A nanobody against a Flavobacteriales thioredoxin

The surface covered by this nanobody on thiol reductase thioredoxin, from Flavobacteriales, was made mostly of loops. One of them carried a tryptophan, and around it lay acidic side chains, parts of helices and stretches of accessible backbone. All structures and effects on binding described here came from computational prediction, not from laboratory tests.

Target sequence: MSKFGELIDSEMPILLDFYTDWNEASTSMHPVLKDVAAAIGDKGKVIKINVDKNNELAQALRIKGLPTLMIYKSGEMVWRQSGEQDANTLINLLNEFI

Starting nanobody, numbered sequentially along its chain: QVQLQESGGGLVQAGGSLRLSCAASGYTYGINAMAWYRQAPGKEREFVAAIQRGGKPFYADSVKGRFTISRDNAKNTVYLQMNSLKPEDTAVYYCAALYFRRGVSYTYWGQGTQVTVSS

Co-folded model of the target and the binder:
Amino acid sequence: MSKFGELIDSEMPILLDFYTDWNEASTSMHPVLKDVAAAIGDKGKVIKINVDKNNELAQALRIKGLPTLMIYKSGEMVWRQSGEQDANTLINLLNEFI
Amino acid sequence: QVQLQESGGGLVQAGGSLRLSCAASGYTYGINAMAWYRQAPGKEREFVAAIQRGGKPFYADSVKGRFTISRDNAKNTVYLQMNSLKPEDTAVYYCAALYFRRGVSYTYWGQGTQVTVSS
């Protein structure tokens, strides 16, 4: 079983954020994600994935623009969007899958 | 909409130096950062160095202290000064530009330039 497959095989929702260190638009999401993590607590997980360290995964998921955000639940992608998002939008989305 | 042209690659002996250039043309007003990546045969493409519009540089650990990235704002050109070259630096070096539009950054890639470091 792949490490990614194990990560997303979770009954709670998992929010993924794809970024690179040198891409300011994608790193600007990190404070937003901190707020999201605080709001959802133990009801879900927020995971940041560095594309430069996970090239094969980024290619397999066809990551084109950054940031790219995804929600997985029980091994299934239930939501995906490229571009900046605010915390309230992400919290509301995650709550739909808790 | 953005074109990238690399130059400055070639053959050099270990311990030598090369300077790579990447000139951006087209719709360059949206470029927020430029970077160099490299890919050796049989390996994944790896990050080398980047410079943001404001001049902040980033380096992979393997090149810190040996490589320096800089930019010429008037020419929309980024440079990679490569010193103390080693055979393991042999690769095709790709220029990349981050184009920011509507909250999303997309990457444009150059065609690459070969750097070969002989022992």

In the starting complex, target W22 was surrounded by binder A33, A35, Y37, F47, A50, F58 and L98. The binder's CDR3 loop lay across target A25, K64, G65 and S82 and formed backbone hydrogen bonds with target L66 and E84. Each mutant was made from, and compared with, the best design up to that point, called the parent.

1. M to I at position 34, L to Y at position 98 and G to E at position 103 gave a mutant predicted to bind far more weakly than the parent. It could not be placed reliably on the target. Binder L98 had rested against target W22 and N23, and G103 had bonded to the backbone of target E84. Crowding by tyrosine or repulsion between glutamates may have been responsible.

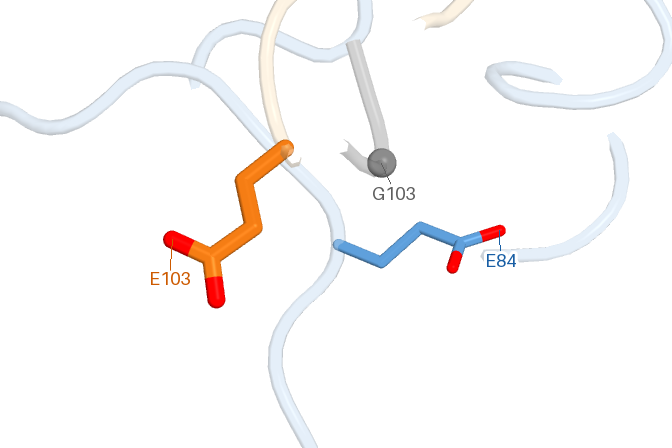
G to E at position 103 is shown near target E84, with the mutant laid onto the parent's pose, the old residue in gray, the new in orange and the target in blue. In every panel, a dashed line is a polar contact in that particular model; the text goes by what most predictions agree on, which may be fewer bonds.

2. The computed verdict on F to Y at position 100 was improved binding. Either ring at this CDR3 position lay against target A25, so the contacts did not explain the gain. The added hydroxyl may have suited a partly exposed site. This mutant became the parent.

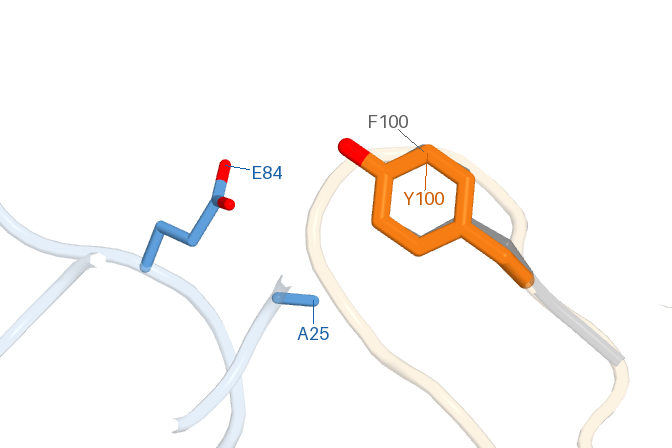
F to Y at position 100 is shown with target A25 and E84.

3. The binder received M to Y at position 34 and V to K at position 104, and the predicted outcome was a steep decline in binding. Position 34 lost its marginal contact with target W22. In CDR3, valine had touched target G65, S82 and G83, whereas lysine lost G65, and binder Y106 came away from target K64 and G65. A long, charged side chain may have unsettled the loop.

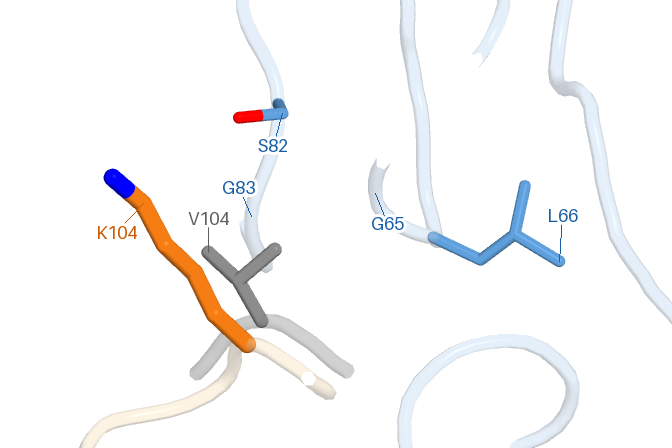
V to K at position 104 is shown with target G65, L66, S82 and G83.

4. Against the parent, the mutant with F to R at position 58 was predicted to be much the weaker binder. This CDR2 residue still met target W22, but binder R45 lost its backbone hydrogen bond to target N55. Since the mutation stood alone, it suggested that a flexible cation was a poor substitute for a phenyl ring beside the tryptophan, even on an acidic surface.

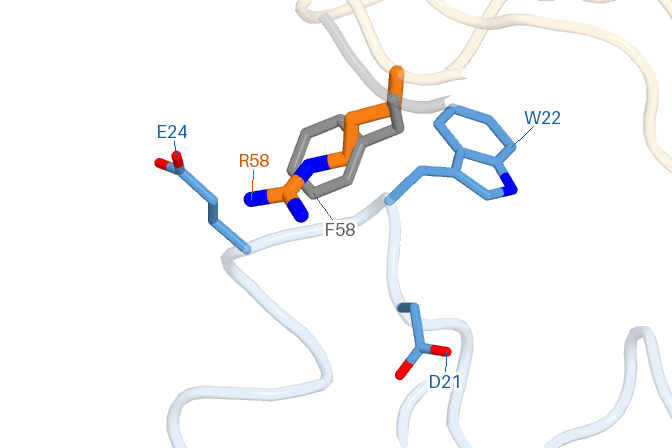
F to R at position 58 is shown with target D21, W22 and E24.

5. For A to P at position 33 with Y to N at position 100, the modelled verdict was greatly reduced binding. The old residues had touched target W22 and A25, respectively, and no dependable complex emerged for the mutant. Proline may have distorted CDR1, while asparagine offered less nonpolar surface to the target's alanine.

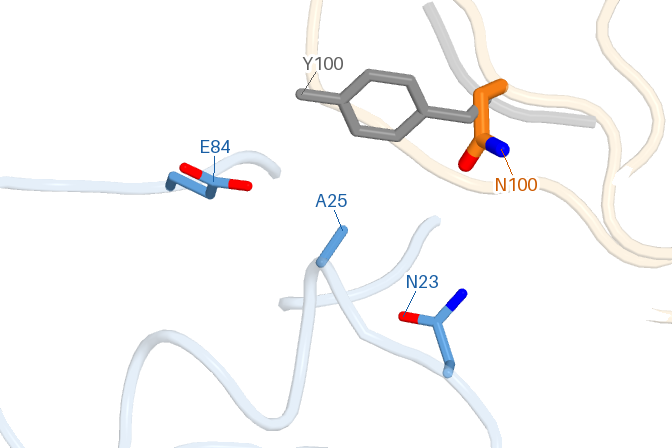
Y to N at position 100 is shown with target N23, A25 and E84.

6. F to D at position 58 was combined with Y to Q at position 99, and predicted binding fell sharply. The mutant's position on the target was uncertain. Binder Y99 had made no consistent contact, so suspicion fell on the aspartate, which replaced an aromatic partner of target W22 with a negative charge near target D21.

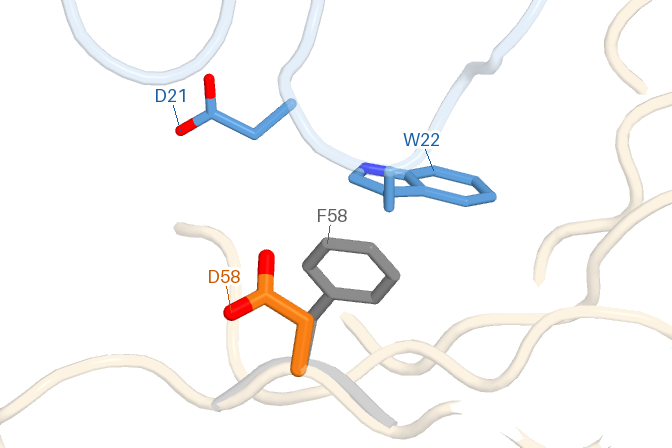
F to D at position 58 is shown on the parent's pose, with target D21 and W22.

7. A mutant carrying G to F at position 103, V to Y at position 104 and S to H at position 105 was expected to bind far less well than the parent. Its binding geometry remained unresolved. These small CDR3 residues had allowed backbone hydrogen bonds to target L66 and E84, and the serine had also bonded to target N23. Consecutive rings probably hindered so close an approach.

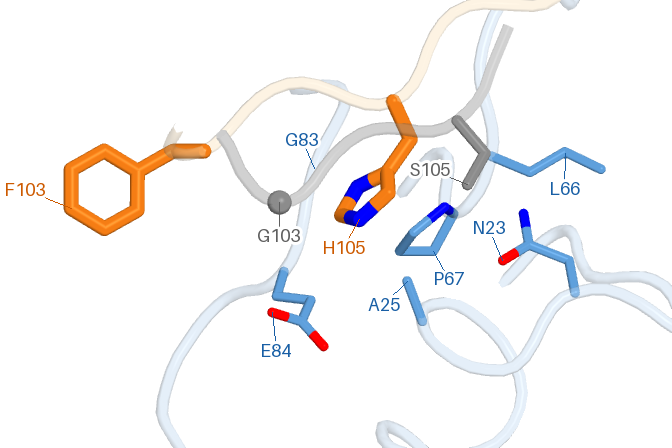
S to H at position 105 and G to F at position 103 are shown with target N23, A25, L66 and E84.

8. The predicted verdict on N to S at position 32 with P to T at position 57 was stronger binding. Neither position, in CDR1 and CDR2 respectively, touched the target consistently before or after. An indirect effect on neighbouring binder A33 and F58 was possible, but the contacts offered no explanation. Both mutations were carried forward.

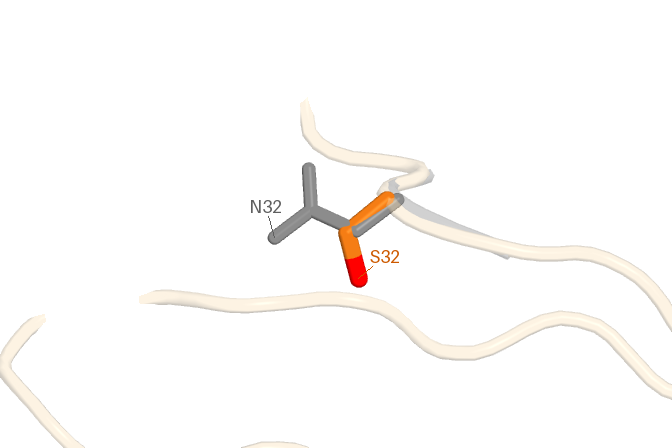
N to S at position 32 is shown, with no target residue near enough to draw.

9. The mutations were F to Q at position 58, Y to F at position 100 and G to D at position 103, and the computed outcome was a large decline. Binder Q58 stayed against target W22 and gained a hydrogen bond to the backbone of target D21. Binder D103 kept the backbone bond to target E84 but brought like charges together. That repulsion, the lost ring at 58 and the reversal of the earlier gain at 100 could all have contributed.

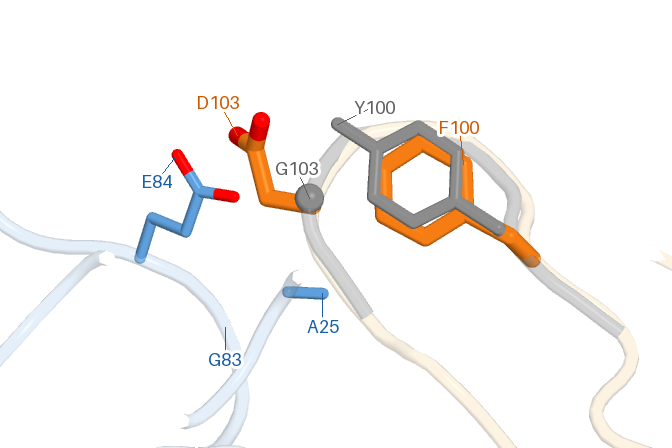
G to D at position 103 and Y to F at position 100 are shown with target A25, G83 and E84.

10. With A to L at position 50 and L to I at position 98, the mutant was modelled as far weaker than the parent. No trustworthy arrangement of the pair was found. Both positions had lined the pocket for target W22, where added bulk in CDR2 or branching nearer the CDR3 backbone may have obstructed the ring.

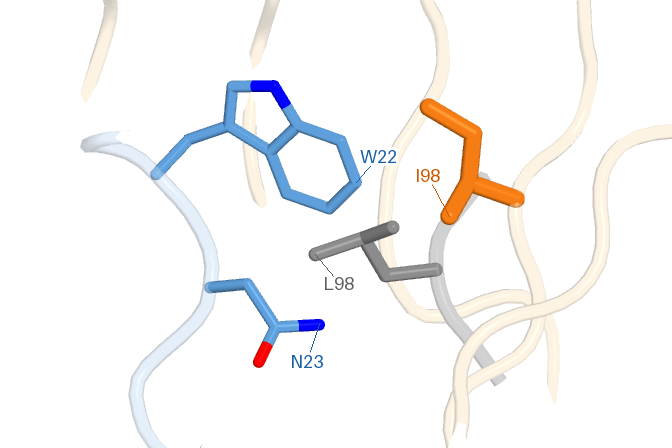
L to I at position 98 is shown with target W22 and N23.

11. The verdict on F to P at position 58 with V to L at position 104 was much poorer predicted binding. The mutant had no well-defined place on the target. Proline removed the aromatic ring that had met target D21 and W22, and leucine may have been too long for the site at target G65, S82 and G83.

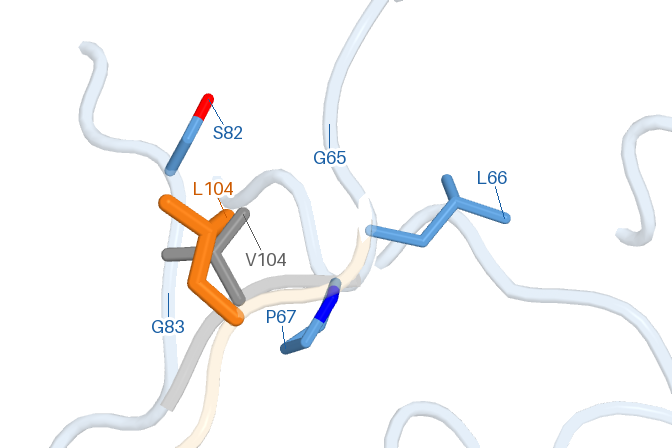
V to L at position 104 is shown with target G65, L66, P67, S82 and G83.

12. The binder received A to G at position 35, A to G at position 50 and Y to M at position 100, and the predicted outcome was an improvement. The glycines only grazed target W22, which now met binder A96, as though removing methyl groups had let the ring settle differently. Methionine kept the contact with target A25, although binder G103 lost its bond to target E84 and V104 left target G83. No single mutation could be credited, and all three passed into the new parent.

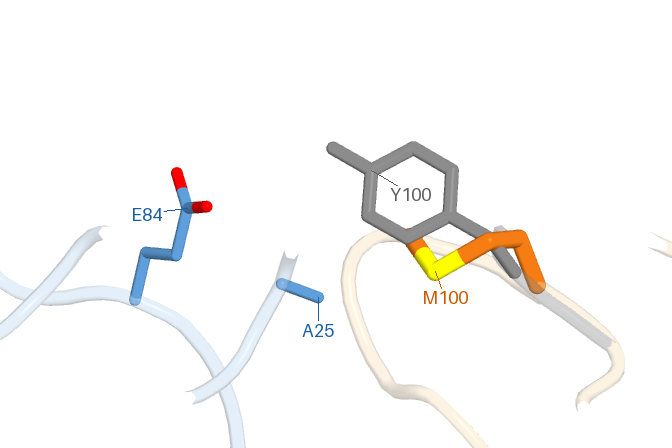
Y to M at position 100 is shown with target A25 and E84.

13. Relative to that parent, M to W at position 34, F to K at position 58 and Y to L at position 106 gave a far weaker predicted binder. The new contacts could not be assigned with confidence. Lysine, like arginine, may have served target W22 poorly, but the bulk added to CDR1 and the loss of the ring over target K64 and G65 were also possible causes.

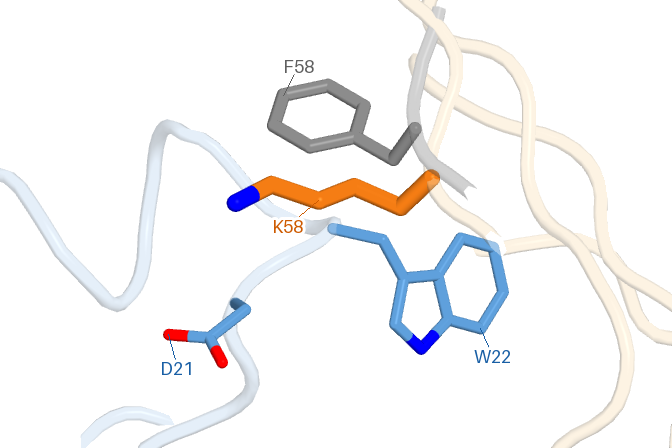
F to K at position 58 is shown with target D21 and W22.

14. The computed verdict on M to F at position 100 with Y to N at position 106 was essentially unchanged binding. Phenylalanine reached target E84 as well as A25, and the backbone bond from binder G103 to target E84 returned. Asparagine, however, only brushed target K64 and G65, where tyrosine had lain. Gain and loss may have cancelled, and the parent was retained.

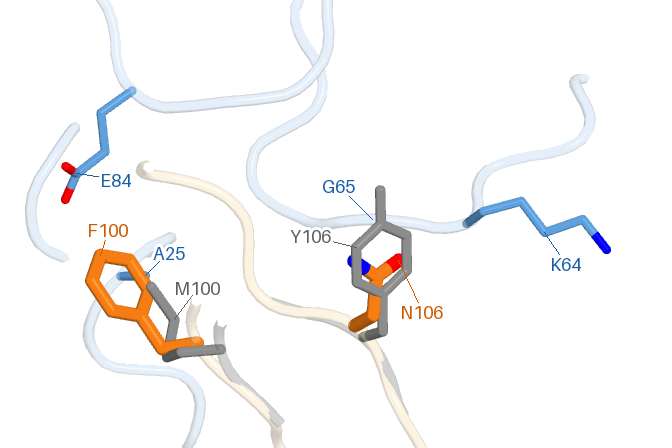
Y to N at position 106 and M to F at position 100 are shown with target A25, K64, G65 and E84.

15. F to Y at position 58 was paired with L to V at position 98, and modelled binding declined steeply. Tyrosine preserved the contacts with target D21 and W22, while the shorter valine kept target W22 but lost N23. The reduced reach was a plausible cause, though a cost from the new hydroxyl could not be excluded.

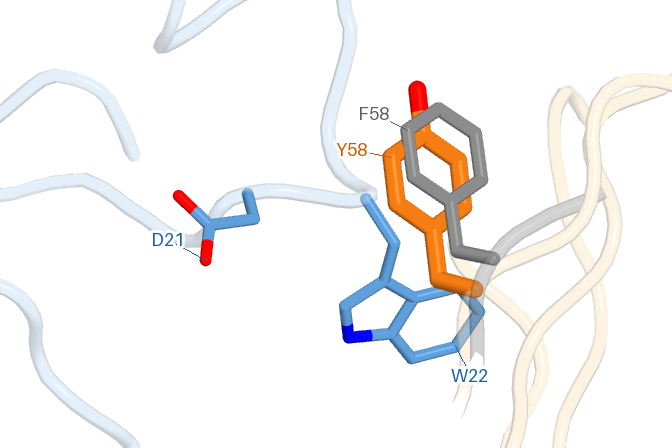
F to Y at position 58 is shown with target D21 and W22.

16. The mutant with M to L at position 34, A to L at position 96 and G to R at position 103 was predicted to be much weaker than the parent. Position 34 remained marginal, and binder L96 touched target W22 as alanine had. Arginine lay against target E84 and restored the backbone bond, while binder Y106 lost target K64. The contacts gave no clear cause, although leucine at 96 may have crowded the tryptophan.

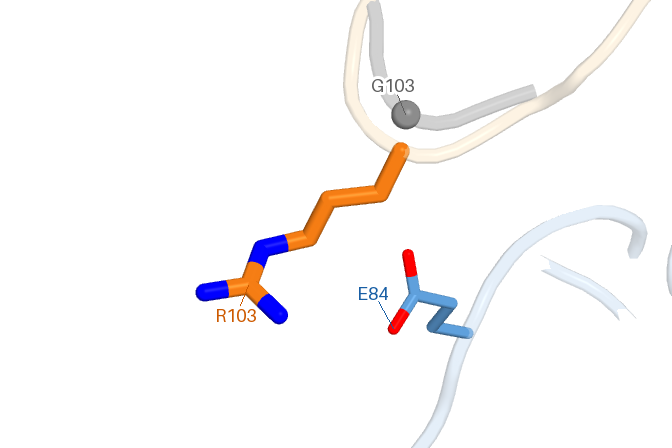
G to R at position 103 is shown with target E84.

17. For Q to E at position 52 with L to V at position 98, the predicted verdict was greatly reduced binding. In CDR2, glutamine had bonded to the backbone of target W22. Glutamate lacked the amide donor and placed a negative charge near target E24. Valine again failed to reach target N23, and binder A96 lost target W22, so either mutation could have mattered.

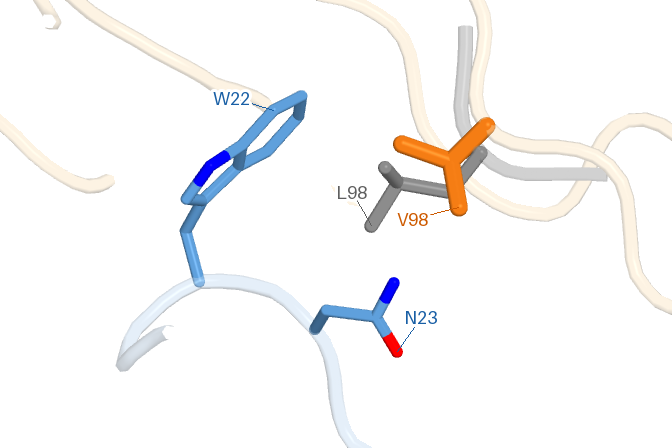
L to V at position 98 is shown with target W22 and N23.

The best design was mutant 12, predicted to bind far better than the starting nanobody. It differed from the start in having S32, G35, G50, T57 and M100.

Final sequence: QVQLQESGGGLVQAGGSLRLSCAASGYTYGISAMGWYRQAPGKEREFVAGIQRGGKTFYADSVKGRFTISRDNAKNTVYLQMNSLKPEDTAVYYCAALYMRRGVSYTYWGQGTQVTVSS

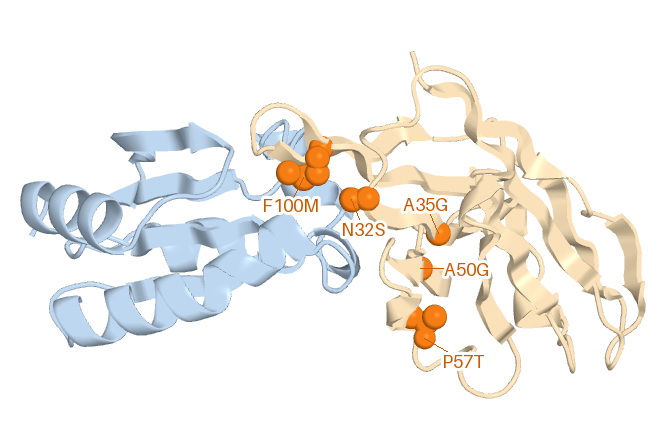
The final complex is shown with the target in pale blue, the binder in pale orange and the side chains that differ from the start as orange spheres.

The predictions favoured a roomy, largely nonpolar pocket for target W22, with binder F58 and L98 as walls and small residues at 33, 35, 50 and 96. Every mutant that replaced F58 or L98 fared far worse, although only position 58 was changed alone. Binder Q52 supplied a neutral hydrogen bond donor. Framework Y37 and F47 met target W22 and D52, and binder R45 bonded to target N55, but these were never varied.

Along CDR3, the favoured designs kept compact G103, V104 and S105 close to the target backbone, with methionine or an aromatic ring at 100 against target A25. Binder Y106 covered target K64 and G65 but proved replaceable in one combination. The predictions argued against charge at 58, bulk in the pocket or at 103 to 105, and acidic residues facing target D21, E24 or E84, though most of that evidence came from combined mutations.